An antibody Fv against a DUF2511 domain-containing protein

The surface this antibody covers is made of short helices and the loops around them, with hydrophobic patches lying among polar and charged side chains. It belongs to a DUF2511 domain-containing protein from Gammaproteobacteria, and the sequence used may be just one domain of that protein. The binder is an Fv, a heavy and a light variable domain, numbered sequentially along each chain. All structures and binding outcomes here come from computation, and none has been measured.

Target sequence: MNIRTTLIVVILFALSGCGQSSSSGLEVSKGEFGESWPFTVESGVVDCVDGQAAIFKTGGTSYQLNGFARSSGYAPIDPIWRENPEIPGVRVNIGSMIDLALEQC

Starting Fv: VH: EVKLVESGGGLVQPGGSRKLSCAASGFDFNFYRMAWVRQAPGKGPEWVAFIYTFASTAYYADTVTGRFTISRENAKNTLYLEMSSLRSEDTAMYYCARMFFFGTDISILDYWGQGTSVTVSS VL: DVVMTQTPLSLPVSLGDQASISCRSSQSLLYSDGNTYLHWYLQKPGQSPKLLIYKVSNRFSGVPDRFSGSGSGTDFTLKISRVEAEDLGVYFCSQSVQGPPTFGGGTKLEIK

Here is the predicted structure of the unmutated complex.
Amino acid sequence: MNIRTTLIVVILFALSGCGQSSSSGLEVSKGEFGESWPFTVESGVVDCVDGQAAIFKTGGTSYQLNGFARSSGYAPIDPIWRENPEIPGVRVNIGSMIDLALEQC
Amino acid sequence: EVKLVESGGGLVQPGGSRKLSCAASGFDFNFYRMAWVRQAPGKGPEWVAFIYTFASTAYYADTVTGRFTISRENAKNTLYLEMSSLRSEDTAMYYCARMFFFGTDISILDYWGQGTSVTVSS
Amino acid sequence: DVVMTQTPLSLPVSLGDQASISCRSSQSLLYSDGNTYLHWYLQKPGQSPKLLIYKVSNRFSGVPDRFSGSGSGTDFTLKISRVEAEDLGVYFCSQSVQGPPTFGGGTKLEIK
């Protein structure tokens, strides 16, 4: 619910960007997304780099969410990408996280 | 079970307008990108538009850009396609479809509705 | 846009026959992640297309093992080892690697 108040990122971006910020990261967590949460970790930050690269930051690592991020050398998402509990060998749909990251562009 | 039900098709004159609806159930609609795809008689499907999950960001085929608008009401589990300046080449069965990401880069259309027919004729 | 060309346009068979459907793309469907994004759909009479095979050879949920996909680059094949009545309809290939997703014109599998 209160993503904006936990947007500690807003304070960080306000301090670091004496002006407008167009690509600030967004904090996301399992509690906000329930069964649709696609990661094995409990929280992190989705962000957009270079206007196209969607990433998920957690535990000091930036993970790729799209092809632009992979081309930029970000870590493969596979180690933290949750398996679909209903369909073995298929992962949880990640489209919503990609979209939230791209909204930060 | 995933279910997508389109409505709002029918006969329309060239230059006319039509709004299609797609009612979704059996999945968390809010967390899936959605698309419209059309299929002219005797032809293969043609992608029309898709829309992001949480925002109004949308993308359109060149053949419909400026004339069609895709939108969604997540609270109602409903996808829309507003069509204006309709032409005879827009005559088709219109399907809504769910986008699913099997990899981080590429999605597919894993479930399609039954379709609603739009015929543009005088 | 990537053009998808299917052959044959119509494939008459007897039940129990093996069927083979070809799809050719105007560009390679190999993506930079090492995957090839070629998919197959079946549209039974009066129905919408349903996903059958994704990424060349992976059967979607509920698809019988008599369906198999193969190919690489620009040339792909869908095989049905023993055609059953429920397999009749129009088969479409599709790509999702480049620009807008595009579809083939279809191959109608029908009884002789």

In the starting model, heavy CDR-H1 and CDR-H2 lie against the target helix running from Ile94 to Glu103, with CDR-H1 also reaching target Phe33, Ser36 and Asn93. CDR-H3 extends from that helix across target Val90 and Trp81 to the stretch from Leu65 to Arg70. Each mutant is compared with the baseline, the best design so far, which at first is the starting Fv.

We begin with heavy F100I in CDR-H3, where the phenylalanine packs against target Val90 and Asn93. Predicted binding is reduced. The isoleucine only grazes Asn93 and no longer meets Val90. Heavy Phe101 picks up target Ile94, but heavy Asp105 loses its salt bridge to target Arg70. A shorter, branched side chain probably cannot span this stretch of target loop as a flat ring does. The baseline keeps Phe100.

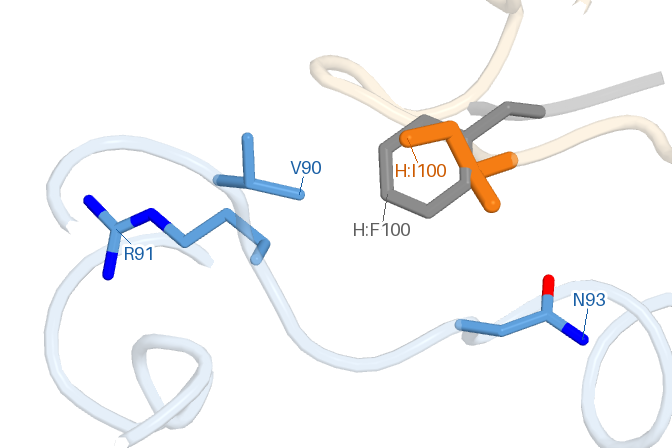
Heavy F100I beside target Val90, Arg91 and Asn93, with the old side chain in gray, the new one in orange and target residues in blue. These views use one predicted model apiece and draw its polar contacts as dashes; only those that persist from model to model count as bonds in the text.

Heavy F54D changes a CDR-H2 phenylalanine that rests on Ser96 and Leu100 of the target helix. Predicted affinity falls sharply. The model cannot place the mutant on the target with confidence, so there are no new contacts to read. A likely cause is that a small, charged carboxylate gives up the hydrophobic cover over Leu100 and sits near the target's acidic Asp99 and Glu103. The mutation is dropped.

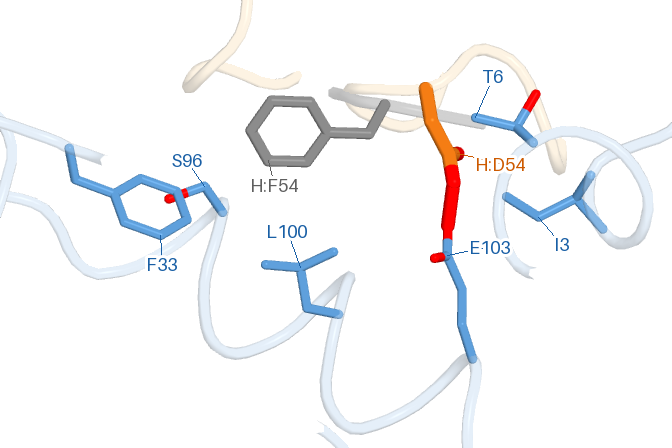
Heavy F54D with nearby target residues, including Phe33, Ser96, Leu100 and Glu103.

Heavy S107T adds a methyl group to a CDR-H3 serine that has no stable contact with the target. Predicted binding is improved. The threonine makes no stable contact either, so the contacts do not explain the gain. Its branched side chain might help hold the loop in shape, but that is conjecture. Thr107 enters the baseline.

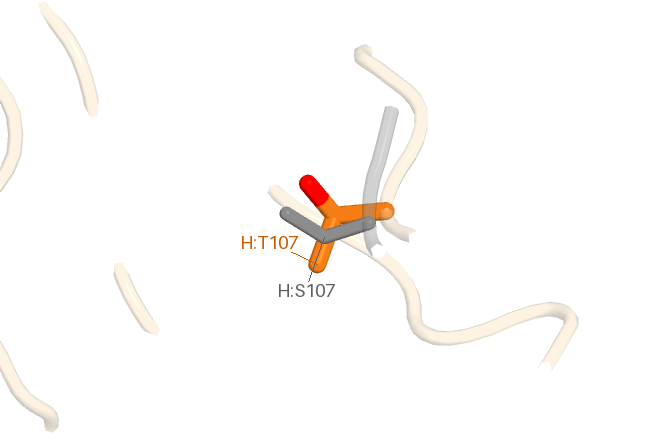
Heavy S107T, with no target residue near enough to be drawn.

In heavy F101L, the residue replaced is a CDR-H3 phenylalanine that packs against target Ile94, Gly95 and Ile98 while its backbone hydrogen-bonds to target Asn93. The result is a large fall in predicted affinity. Leucine keeps the backbone bond and the Gly95 contact but misses both isoleucines. Further along the loop, heavy Phe102 leaves target Val90, heavy Thr104 leaves target Leu65, and heavy Asp105 loses its bond to the target Gly67 backbone. Glycine leaves a flat opening on a helix, and the ring may fill it in a way that seats the whole loop. Phe101 stays.

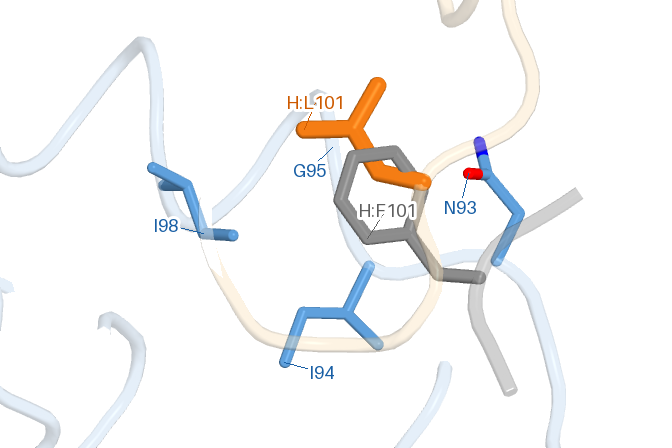
Heavy F101L next to target Asn93, Ile94, Gly95 and Ile98.

Heavy F54W puts a larger aromatic in place of the ring on target Ser96 and Leu100. Predicted binding is reduced, though less than with aspartate. Tryptophan keeps both contacts and adds target Phe33, and heavy Thr104 now touches target Asn66. These extra contacts do not account for the loss. Taken together, the substitutions suggest that this site suits a hydrophobic ring of about phenylalanine's size, which the baseline retains.

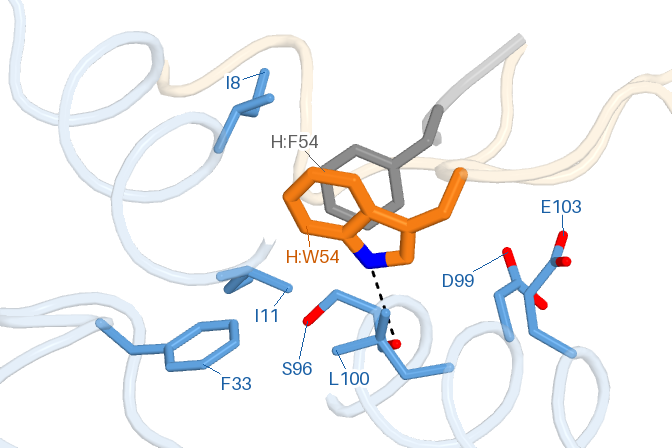
Heavy F54W among target residues including Phe33, Ser96, Asp99, Leu100 and Glu103.

The next mutant combines heavy T53W with light Y31S. Heavy Thr53, in CDR-H2, packs on target Ser96 and hydrogen-bonds to target Asp99 through both its backbone and its side chain. Light Tyr31, in CDR-L1, only brushes target Gly67 and Arg70. Predicted binding is greatly reduced, and no reliable bound arrangement emerges. Tryptophan could well be too bulky for a position so close to the helix, but the mutations arrive together and the loss cannot be assigned to either. Neither is kept.

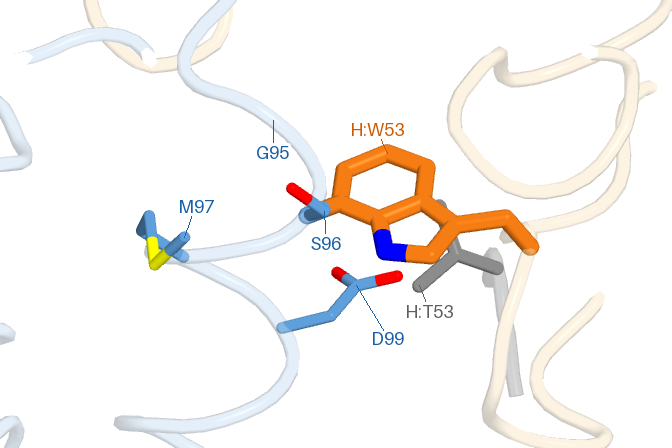
Heavy T53W alongside target Gly95, Ser96, Met97 and Asp99.

Heavy T104I alters a CDR-H3 threonine that lies against target Leu65 and Trp81 and hydrogen-bonds to target Arg70. Predicted affinity rises substantially. The isoleucine packs on Leu65 and Asn66, without the Trp81 contact or the hydrogen bond, and heavy Asp105 loses its salt bridge to Arg70. Isoleucine keeps threonine's branched shape while trading the hydroxyl for more hydrocarbon. Burying that beside Leu65 plausibly outweighs the polar interactions given up. Ile104 joins Thr107 in the baseline.

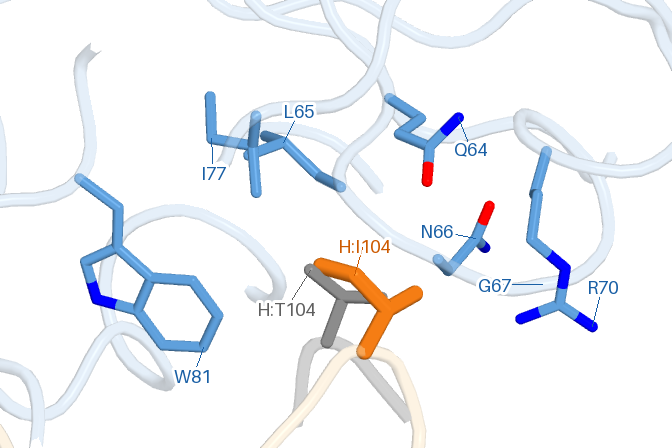
Heavy T104I with target Gln64, Leu65, Asn66, Gly67, Arg70, Ile77 and Trp81.

Heavy F102L and G103N change neighbouring CDR-H3 residues together. Phe102 packs against target Val90, while Gly103 is only lightly in touch with target Trp81. For the pair, predicted binding is improved. Leu102 and Asn103 each just skim Trp81, but heavy Ile104 now packs against it and heavy Asp105 regains its salt bridge to target Arg70. Light Ser32 loses a hydrogen bond to that arginine. The benefit may lie in how the loop presents its other residues, and neither mutation can be credited alone. Both are carried forward.

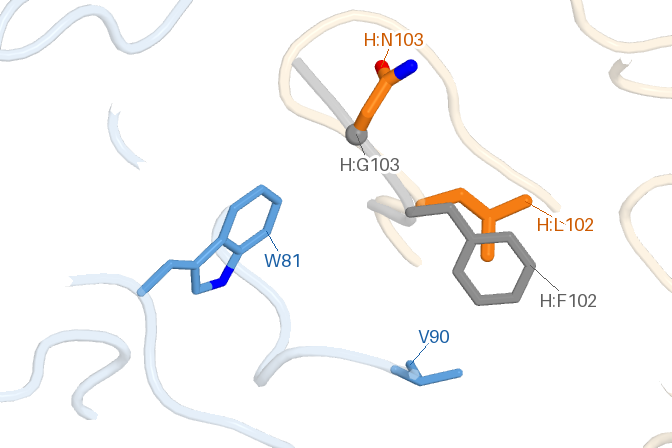
Heavy F102L and G103N near target Trp81 and Val90.

Heavy T53H replaces the threonine that, in this baseline, packs on target Ser96 and Asp99 and bonds to Asp99 through backbone and side chain. Predicted affinity falls steeply. Histidine preserves the bonds and packing with Asp99, but trades Ser96 for Leu100. Heavy Phe54 gains target Glu103, and light Tyr54 bonds to the backbone of target Pro88. Since the hydrogen bonds survive, size is the likelier problem: a ring here may push CDR-H2 out of position, which would also fit the mutant containing tryptophan. The baseline keeps Thr53.

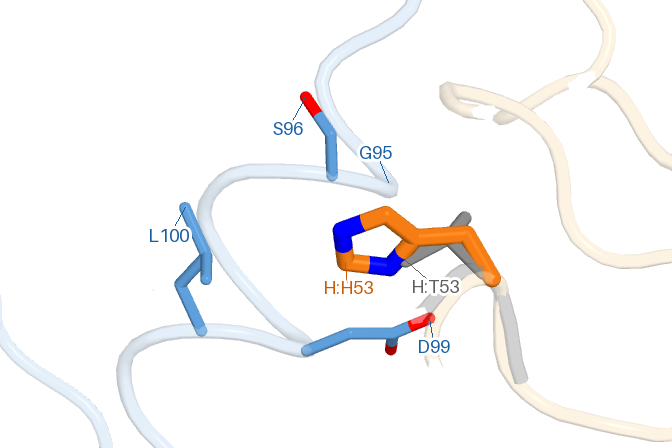
Heavy T53H against target Gly95, Ser96, Asp99 and Leu100.

Heavy F101Q introduces a polar amide where the phenylalanine covers target Ile94, Gly95 and Ile98 and makes its backbone bond to target Asn93. Predicted binding is strongly reduced. Glutamine reaches all the same residues and keeps the bond, so the difference presumably lies in the quality of contact: a flexible amide is costly to bury against isoleucines. Leucine offers hydrophobicity and glutamine offers reach, but the site appears to need both, as the ring provides. Phe101 is retained.

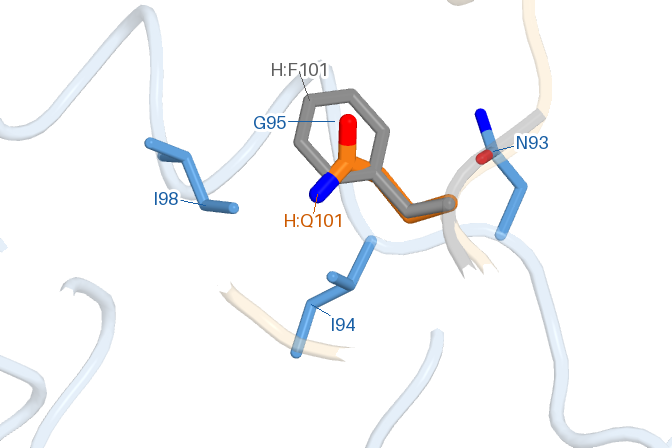
Heavy F101Q beside target Asn93, Ile94, Gly95 and Ile98.

Heavy A55K places a long, positively charged side chain at a CDR-H2 position where alanine has no lasting target contact. Predicted binding is essentially unchanged. The lysine lies against target Glu103 without forming a salt bridge. At the edge of the interface, water probably screens the charges and leaves little to gain. The baseline stays as it is.

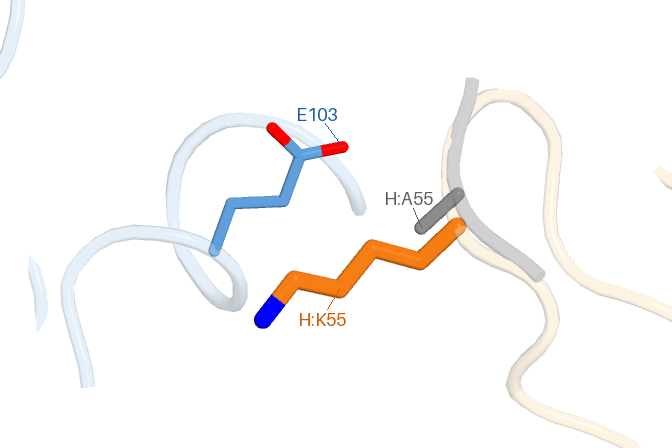
Heavy A55K and target Glu103.

Heavy R33E reverses the charge of a CDR-H1 arginine that packs against target Asp99 and forms a salt bridge with it. Predicted affinity falls by a wide margin. The glutamate touches target Gly95 instead, and light Tyr54 gains a bond to the target Pro88 backbone. The likely reason is electrostatic, since an attractive pair is lost and a negative charge arrives near Asp99. Arg33 remains.

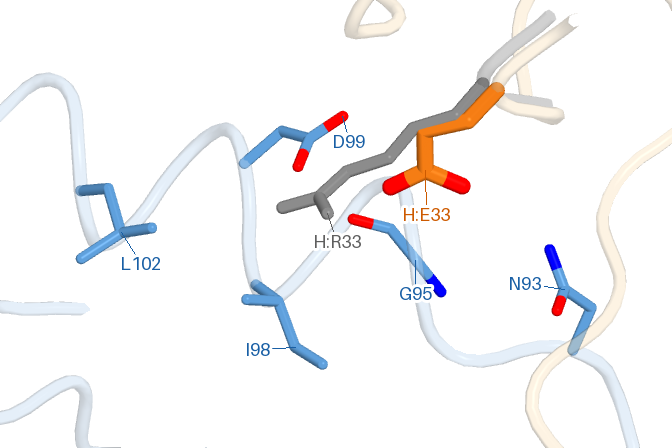
Heavy R33E with target Asn93, Gly95, Ile98, Asp99 and Leu102.

Another mutant pairs heavy D105P with light S32N. Heavy Asp105 hydrogen-bonds to the target Gly67 backbone and forms a salt bridge with target Arg70, whereas light Ser32 now has no consistent contact. Predicted binding is reduced. The proline makes no stable contact, and the asparagine only grazes Arg70. Heavy Ile104 shifts, leaving target Gln64 while gaining target Ile94 and a backbone bond to Arg70. Losing the aspartate's polar contacts, or constraining the loop with proline, could explain the result, though the light-chain mutation may also contribute. Both are set aside.

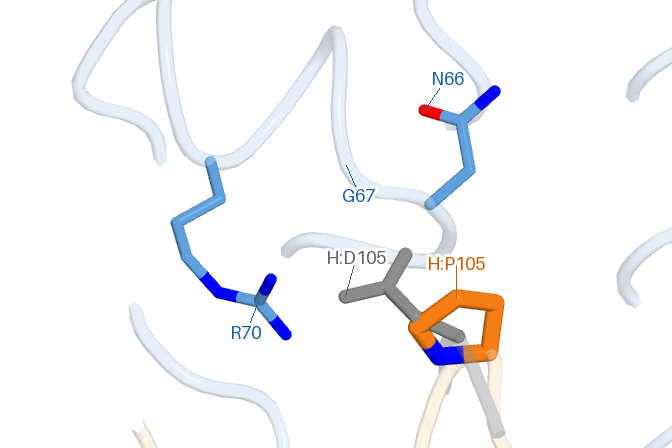
Heavy D105P near target Asn66, Gly67 and Arg70.

Heavy T53V swaps a hydroxyl for a methyl group on the threonine that touches target Ser96 and hydrogen-bonds to target Asp99. Predicted affinity holds about level. Valine keeps the backbone bond and the packing with Asp99, but loses the side-chain bond and the Ser96 contact, while heavy Phe54 gains target Glu103. Set beside histidine, which keeps the bonds yet fares much worse, this suggests that compact shape matters more here than the hydroxyl. With no clear gain, Thr53 stays.

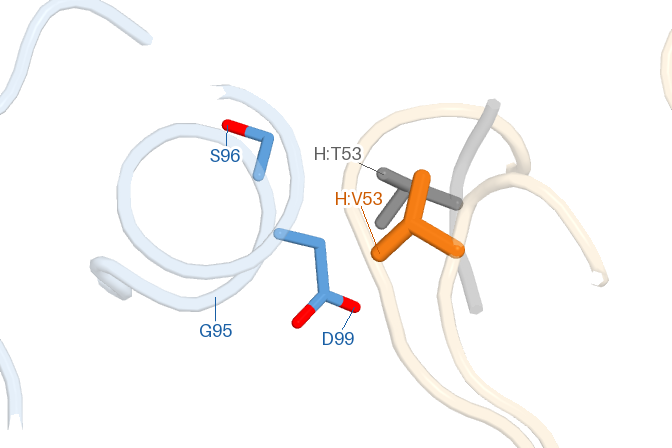
Heavy T53V next to target Gly95, Ser96 and Asp99.

Heavy Y52H shrinks the CDR-H2 ring that packs against target Asp99 and Leu102. Predicted binding is little changed. Histidine still rests on Asp99 but no longer reaches Leu102, so that contact seems to add little, or its loss is offset. The baseline keeps Tyr52.

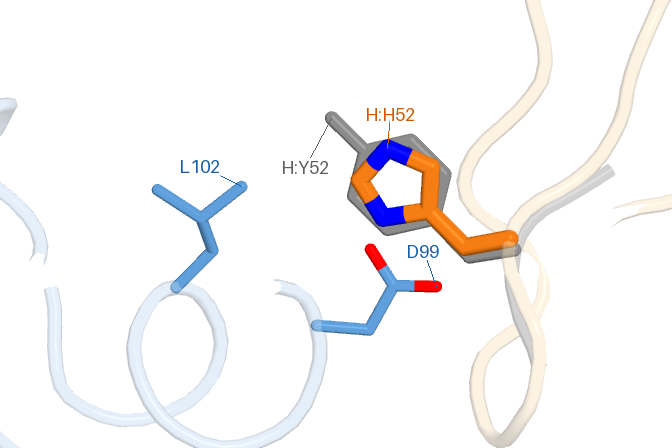
Heavy Y52H with target Asp99 and Leu102.

The best design overall carries heavy F102L, G103N, T104I and S107T, all in CDR-H3. Its predicted binding is greatly improved over the start, and its interface is modelled with confidence. Heavy Ile104 packs against target Gln64, Leu65, Asn66 and Trp81, while light Tyr31 hydrogen-bonds to target Arg70 and light Tyr54 touches target Val90.

Final Fv: VH: EVKLVESGGGLVQPGGSRKLSCAASGFDFNFYRMAWVRQAPGKGPEWVAFIYTFASTAYYADTVTGRFTISRENAKNTLYLEMSSLRSEDTAMYYCARMFFLNIDITILDYWGQGTSVTVSS VL: DVVMTQTPLSLPVSLGDQASISCRSSQSLLYSDGNTYLHWYLQKPGQSPKLLIYKVSNRFSGVPDRFSGSGSGTDFTLKISRVEAEDLGVYFCSQSVQGPPTFGGGTKLEIK

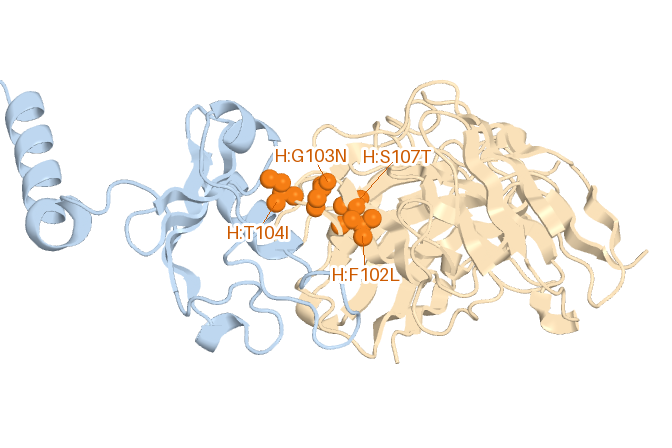
The whole final complex, with the target in pale blue, the binder in pale orange and side chains that differ from the start as orange spheres.

For this target, the predictions favor phenylalanine at heavy 101 over target Ile94, Gly95 and Ile98, at heavy 54 on target Ser96 and Leu100, and at heavy 100 on target Val90 and Asn93. Around target Asp99 they favor a positive charge at heavy 33 and a compact threonine or valine at heavy 53. The patch at target Leu65 and Trp81 is best served by a hydrophobic isoleucine at heavy 104. With less certainty, they support aspartate at heavy 105 facing target Arg70, leucine and asparagine together at heavy 102 and 103, and threonine at heavy 107. Heavy 52 and 55 tolerate the substitutions tried, while heavy Asp28, Phe31 and Tyr32 contact the target but are untested. The predictions argue against acidic residues at heavy 33 or 54, rings at heavy 53, tryptophan at heavy 54, and non-aromatic replacements at heavy 100 or 101.